Designing a minibinder against a bacterial putative restriction endonuclease domain-containing protein

Target sequence: MVEGGIFPPGERAELIDGEILAMTPQGSAHATAVRLTEEALRSAFGPGCDVRVQMPLALDPSSEPEPDVTVVPGSPRDYRDAHPASALLVVEVSDTTLSYDRAQKGSLYARAGLREFWVVNLLDRRLEVHRDPIRQADGHYGWGYRTVEHYASGDSLFPLAAPQSRVAVADLLP

Starting binder sequence: RRERFERARVYRVRGPRTGEVVVRVGLQLEDDGERVRITYYSVRRDGSYAKSVPLSIVEDLSEAELARFVFHEFKRVMRENQ

Modelled complex:
């Protein structure tokens, strides 16, 4: 039993390329955006996919992030015995961690071969869409995304893995 | 092996700011030579918690495996401290 009070409640931790990163508890706007994004992506990807919220993604032996939203194929029961090792789409909602989410998380996800990575930018109220992972010598982990497109709150887009499903950016923002 | 832990091995848990350390996790062989003490020092709260595990659990882990072990132990302790 751990004596109370030495660790703030609500903190989460991630293993990122062998390093342990503690995350501060999320604020209400961040949590709202996570829930809105979860709802929009469940609708967009439909019953053949599972939408996971702040759950482990076991990318490699040295990395186990907990992305705000992750879309994976199948059903929840398919991951009973092991966390997913890949994803159709990974989403980070950013307010105070924008630089980290772009640089470190983006490079990590690209290195893992994830085809599509979204940053829901709460500060600028836009969606930043990263696609086509490639090697980049100046990337934080030697990888990055070849394209990064910005979508304003009035825009819509189609996820790569759900190309018939329009997602309105306004639906992701609190 | 046991020599790995004769001096404290320290893992730093980073916060979101560059260079920020929020917890230090130390692994050090106990005086009996059979157990490893894991000490969690919360920098922000200036407090600590410790537990011990048999040396056999950790002595043969690769560096990646040891980091993962420390990560999962840290998550367990955080969860229990709520």
């Amino acid at each position: 039993m751990v004596e109370g009070g030495i660790f703030p409640p609500g903190e989460r931790a991630e293993l990122i390329d062998g390093e342990i990163l503690a995350m501060t508890p999320q604020g209400s706007a961040h949590a709202t955006a996570v829930r809105l994004t979860e709802e929009a992506l469940r609708s967009a990807f439909g019953p053949g996919c599972d939408v996971r919220v702040q759950m482990p993604l076991a990318l490699d032996p040295s990395s186990e992030p907990e992305p705000d939203v992750t879309v994976v194929p199948g059903s929840p029961r398919d991951y009973r015995d092991a966390h997913p090792a890949s994803a159709l789409l990974v989403v980070e909602v950013s307010d105070t961690t924008l630089s980290y989410d772009r640089a470190q998380k983006g490079s990590l996800y690209a290195r893992a071969g994830l085809r599509e990575f979204w940053v829901v930018n709460l500060l600028d109220r836009r969606l930043e869409v990263h696609r086509d992972p490639i090697r980049q010598a100046d990337g934080h982990y030697g990888w990055g995304y070849r394209t990064v497109e910005h979508y304003a709150s009035g825009d819509s887009l189609f996820p790569l893995a759900a190309p018939q499903s329009r997602v309105a950016v306004a639906d992701l923002l609190p | 092996r046991r020599e790995r832990f004769e001096r404290a091995r320290v893992y730093r848990v980073r916060g979101p700011r560059t260079g920020e350390v929020v917890v230090r996790v130390g692994l050090q062989l106990e005086d009996d030579g059979e157990r490893v003490r894991i000490t969690y020092y919360s920098v922000r709260r200036d407090g600590s918690y410790a537990k011990s595990v048999p040396l056999s659990i950790v002595e043969d882990l690769s560096e990646a495996e040891l980091a993962r072990f420390v990560f999962h132990e840290f998550k367990r302790v955080m969860r229990e401290n709520q």

Every structure and outcome here comes from a prediction, not an experiment.

1. How would you characterise the impact of Ser42Phe/Asn81Gly on the starting design's bound state? Result: It is predicted to be greatly destabilised, so the start remains the current lead. Ser42, on the binder's third strand, hydrogen-bonds to the backbone of target Ile6, while loop residue Asn81 rests against target Gly4. The variant cannot be placed reliably, so its contacts offer no explanation.

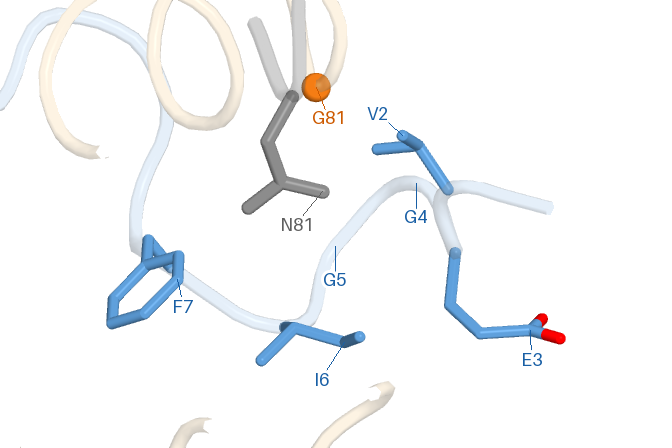
Asn81Gly near target Gly4 to Phe7, with the old side chain gray, the new residue orange and the target blue. Throughout, dashed lines are the polar contacts of just the one model drawn; the text goes by what most predictions agree on, which may be fewer bonds.

2. Would swapping the current lead for Arg12Pro/Tyr40Phe improve our hit? Result: Yes, a large predicted improvement, and it becomes the current lead. First-strand position 12 only grazes target Ile20 either way. Third-strand position 40 loses its hydroxyl and touches target Phe7 more lightly. These contacts do not explain the gain, and neither change can be credited alone.

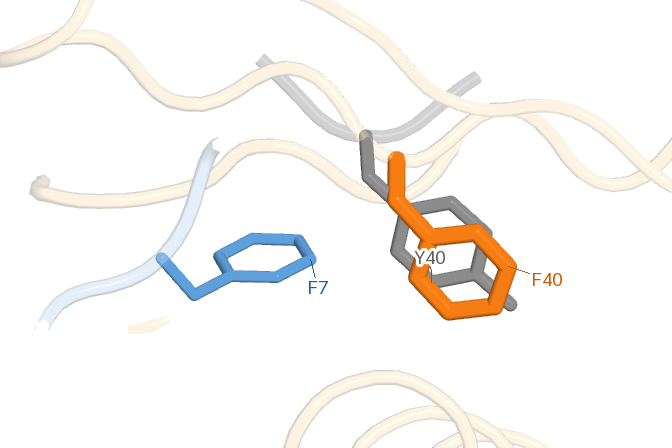
Tyr40Phe beside target Phe7.

3. Does Arg68Leu/Lys75Glu bind more tightly than the current lead? Result: No; predicted binding is much weaker. On the binder's helix, position 68 keeps contact with target Leu15 but loses a hydrogen bond to Pro61 and a salt bridge to Glu64. Position 75 trades its salt bridge with target Glu66 for a negative charge near both glutamates, probably causing repulsion.

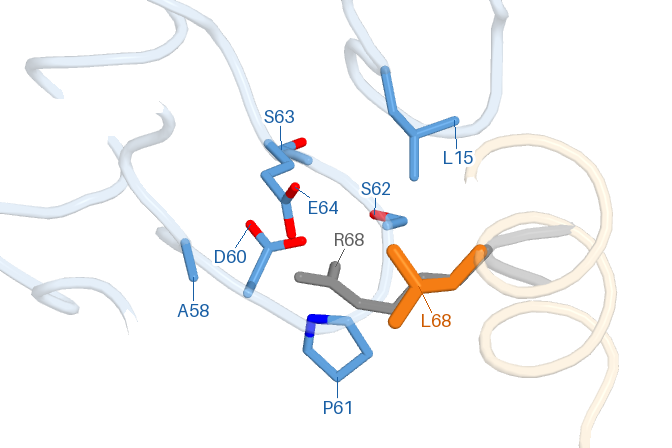
Arg68Leu near target Leu15, Pro61 and Glu64.

4. Briefly: Arg45Lys/Tyr49Glu and binding? Result: The pair sharply impairs predicted binding. Loop residue Arg45 hydrogen-bonds to the backbone of target Gly5 and lies against Ile6, which the binder's fourth-strand Tyr49 also brushes. Neither replacement holds a lasting contact, suggesting that positive charge alone cannot do the arginine's job.

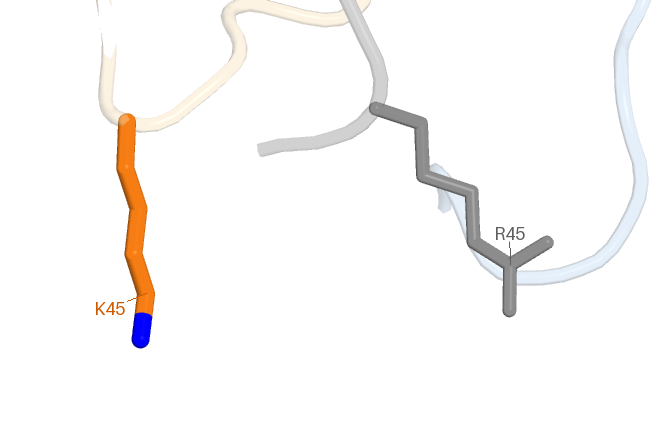
Arg45Lys, with the old binder laid onto the new pose and no target residue close enough to draw.

5. What does Ser42Ile/Met78Asp do to the bound state? Result: The modelled complex is greatly destabilised. Position 42 lets go of target Ile6, and the pose shifts. Helix residue Met78 touches target Phe7, Glu11, Arg12 and Ala13, whereas aspartate reaches only Phe7. A short, charged side chain probably suits this partly nonpolar patch poorly.

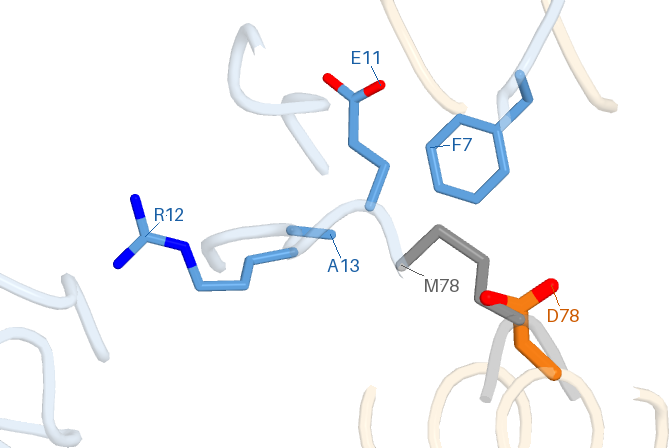
Met78Asp near target Phe7, Glu11, Arg12 and Ala13.

6. Would Val13Leu/Asn81His improve on the current lead? Result: No, a large predicted setback. First-strand Val13 touches target Ile20 and Ala22, but leucine keeps only Ile20, perhaps because compact valine fits better between the paired strands. His81 retains a backbone hydrogen bond with target Gly5 but loses contact with Phe7.

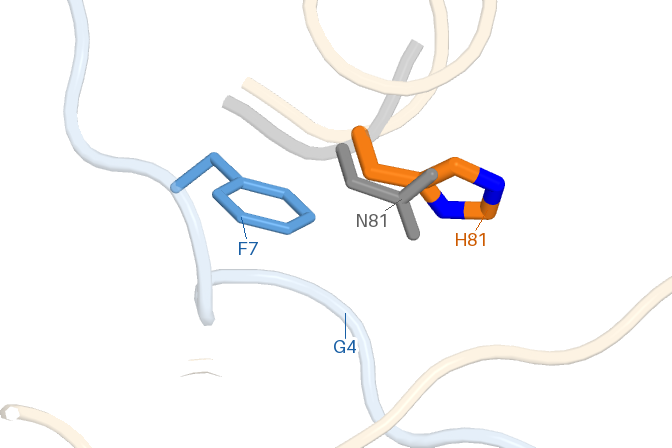
Asn81His near target Gly4 and Phe7.

7. Does Val13Phe/Arg68Trp hold the target more tightly? Result: No; computed binding is far weaker. Phe13 keeps target Ile20 but exchanges Ala22 for Ala13. Trp68 stays against target Leu15 without arginine's hydrogen bond or salt bridge. Either the bulk or the lost polar contacts could contribute.

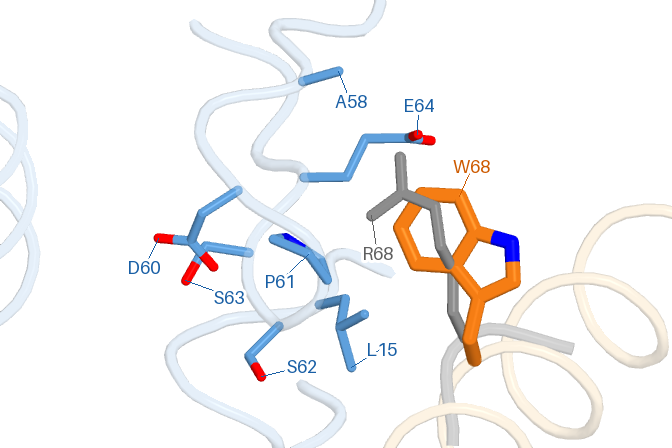
Arg68Trp near target Leu15, Pro61 and Glu64.

8. Briefly: Arg17His/Gln82Val and binding? Result: Essentially no predicted effect, so the current lead stays. Loop position 17 moves from target Thr96 to Thr97, and the last residue, previously without a stable partner, now meets target Pro9. A new contact need not bring a net gain.

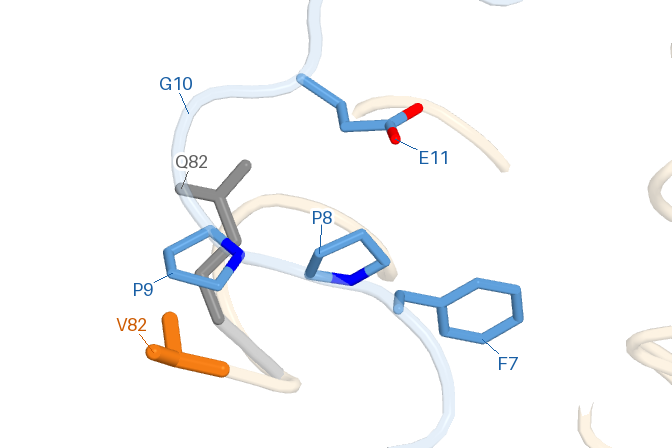
Gln82Val near target Pro8 and Pro9.

9. How does Phe74Leu/Met78Trp affect the bound state? Result: Its predicted stability is about the same, and neither change is kept. On the helix, Phe74 covers target Phe7, Ala13 and Ile20, while leucine only skims the last two. Trp78 keeps methionine's partners and adds target Ala22, so one larger hydrophobic side chain may compensate for a smaller neighbour.

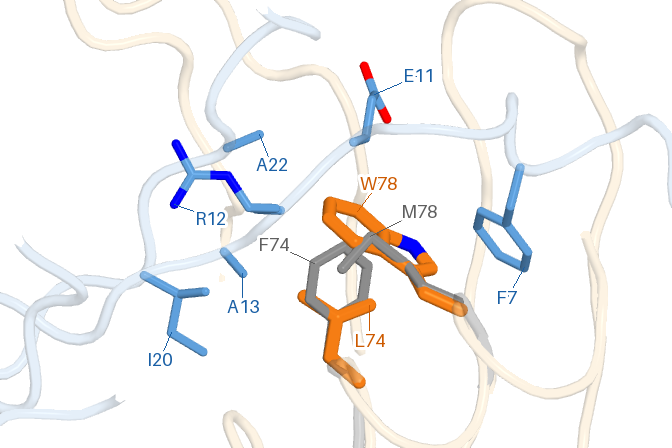
Phe74Leu/Met78Trp near target Phe7, Ala13, Ile20 and Ala22.

10. Would swapping in Arg68Lys/Asn81His improve our hit? Result: No, it is a predicted lateral move, and the current lead stays. Lys68 keeps target Leu15 without arginine's polar contacts, which therefore seem dispensable here. His81 keeps target Phe7 but loses the Gly5 hydrogen bond. Since histidine is tolerated, Val13Leu becomes the likelier culprit in design 6.

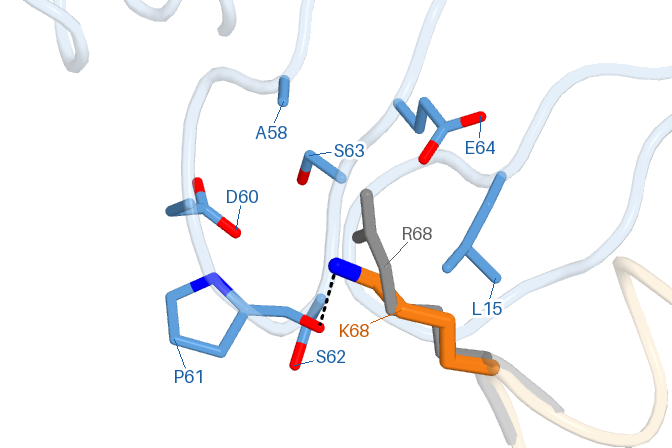
Arg68Lys near target Leu15, Pro61 and Glu64.

11. Does Pro12Tyr/Phe71Val bind more tightly than the current lead? Result: No; binding is expected to be much weaker. Position 12 still only brushes target Ile20. Helix residue Phe71 spans target Ala13, Glu14, Leu15, Ile20 and Glu64, while valine reaches just Leu15 and Ile20. Reduced coverage plausibly hurts, though removing the proline may too.

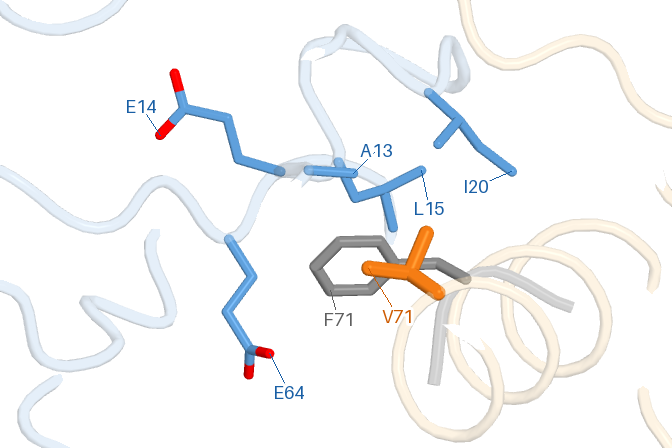
Phe71Val near target Ala13, Leu15 and Ile20.

12. Briefly: Gly15Ser/Val23Ala and binding? Result: The pair improves predicted binding and is carried into the current lead. Loop position 15 still grazes target Ala22, and second-strand position 23 still meets target Phe7. Elsewhere, binder Val13 and Pro16 gain contact with target Leu21, so the benefit may come from subtle resettling.

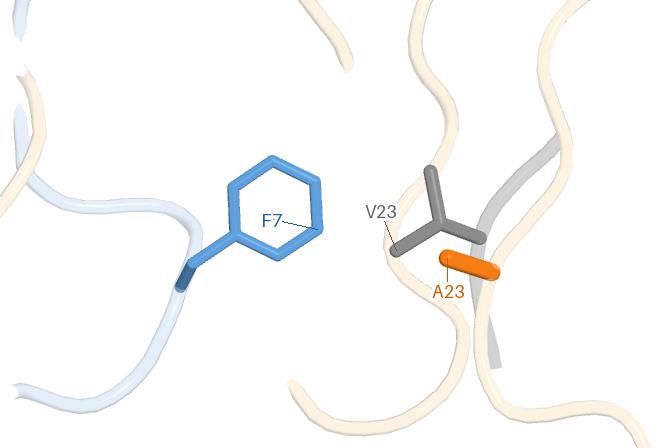
Val23Ala beside target Phe7.

13. How would you characterise the impact of Phe74Asn/Val77Gly? Result: The bound state is predicted to be greatly destabilised. Asn74 hydrogen-bonds to the backbone of target Glu11 but gives up Phe7, Ala13 and Ile20. A helical turn away, position 77 also releases target Phe7. The hydrogen bond apparently cannot repay the lost nonpolar contact, and glycine may loosen the helix.

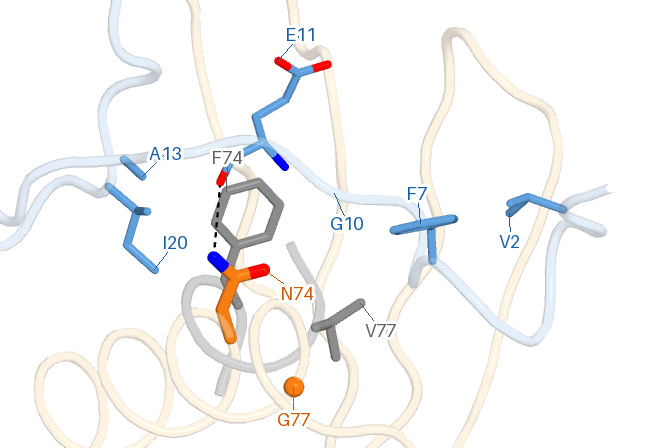
Phe74Asn/Val77Gly near target Phe7, Glu11, Ala13 and Ile20.

14. Would Val13Phe/Arg17Asn improve on the current lead? Result: No, a large predicted setback. Asn17 stays against target Thr96 and adds a hydrogen bond to it. Phe13 retains target Ile20 but loses Leu21 and Ala22. Every design enlarging Val13 fares badly, which suggests limited room, although none changes it alone.

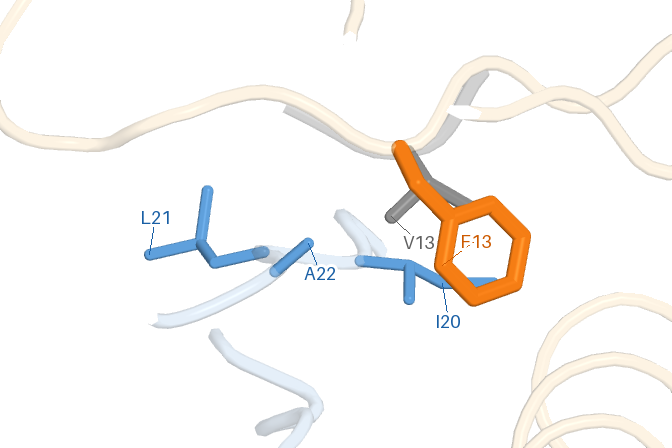
Val13Phe near target Ile20, Leu21 and Ala22.

15. Does Val70Ala/Phe71Leu bind more tightly? Result: No; predicted binding is weaker. Helix position 70 touches target Ile20 lightly either way. Leu71 keeps most of the ring's partners but loses target Glu64. The setback is milder than in design 11, consistent with leucine covering more than valine, though the accompanying changes differ.

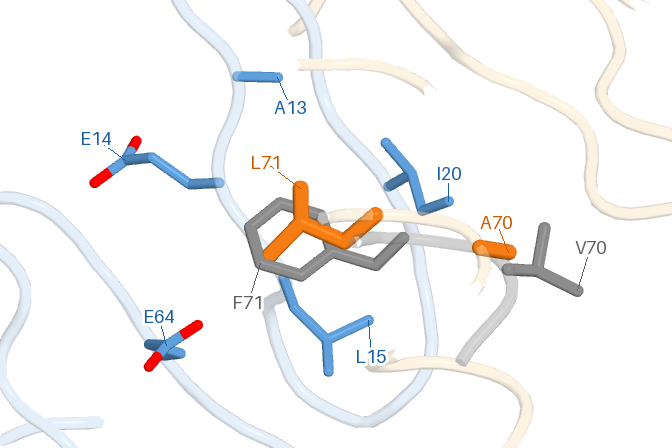
Val70Ala/Phe71Leu near target Leu15, Ile20 and Glu64.

16. Briefly: Ala23Tyr/Gln82Lys and binding? Result: The pair improves predicted binding, and this design becomes the current lead. Tyr23 keeps target Phe7, reaches Ala22 and hydrogen-bonds to Glu11; a ring with a polar tip seems to suit this mixed surface. Position 82 exchanges contacts with target Pro8, Pro9 and Gly10 for a backbone hydrogen bond with Ile6, while binder Ser42 loses its own bond to that residue.

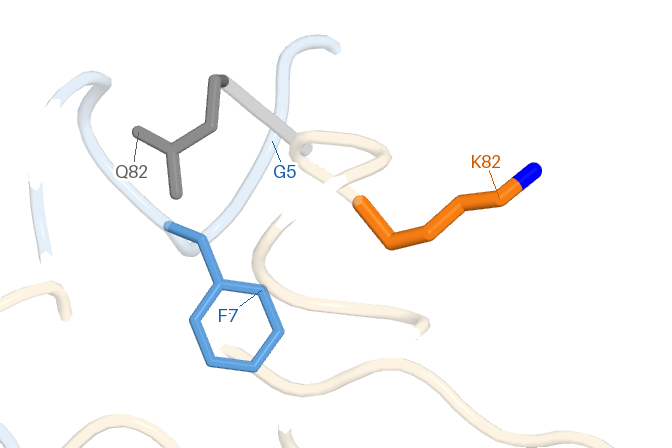
Gln82Lys near target Gly5 and Phe7, with the old binder laid onto the new pose.

17. What does Arg17Lys/Lys82Gln do to the bound state? Result: Its predicted stability is essentially unaltered, and the current lead stays. Lys17 keeps contact with target Thr96. Gln82 loses the bond to target Ile6 and only skims Phe7, Pro8 and Pro9. Restoring glutamine appears to cost little, pointing to Tyr23 as the likelier source of the previous gain.

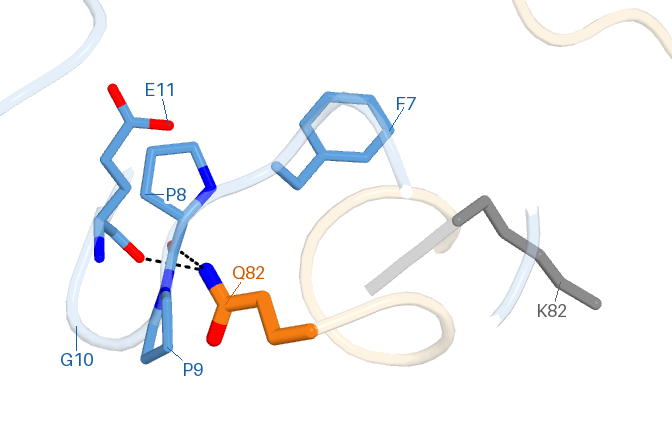
Lys82Gln near target Phe7, Pro8 and Pro9, with the old binder laid onto the new pose.

The best overall is design 16, predicted to bind far better than the start, with a confidently modelled interface. It carries Arg12Pro/Gly15Ser/Val23Tyr/Tyr40Phe/Gln82Lys.

Final sequence: RRERFERARVYPVRSPRTGEVVYRVGLQLEDDGERVRITFYSVRRDGSYAKSVPLSIVEDLSEAELARFVFHEFKRVMRENK

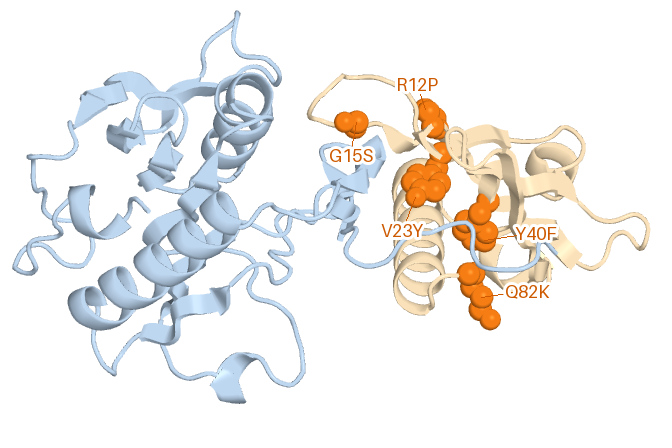
The whole final complex, with the target pale blue, the binder pale orange and side chains that differ from the start as orange spheres.

What, then, does this target want? The predictions favor hydrophobic cover over target Phe7, Ala13, Leu15 and Ile20, supplied by binder Phe71, Phe74, Val77 and Met78, with Leu74 and Trp78 tolerated together. They favor compact Val13 beside Arg14, whose backbone pairs with target Ile20 and Ala22, and tyrosine at binder position 23, reaching target Glu11. Binder Pro12 and Phe40 are favored as a pair, for unclear reasons.

Around that core, the predictions favor positive side chains at binder positions 68 and 75, near target Glu64 and Glu66, and binder Ser42 and Arg45 against target Ile6. They disfavor bulk at binder positions 13 and 42, acids at 75 and 78, and stripping nonpolar surface from the helix. Because the changes come in pairs, each single-position preference remains an inference.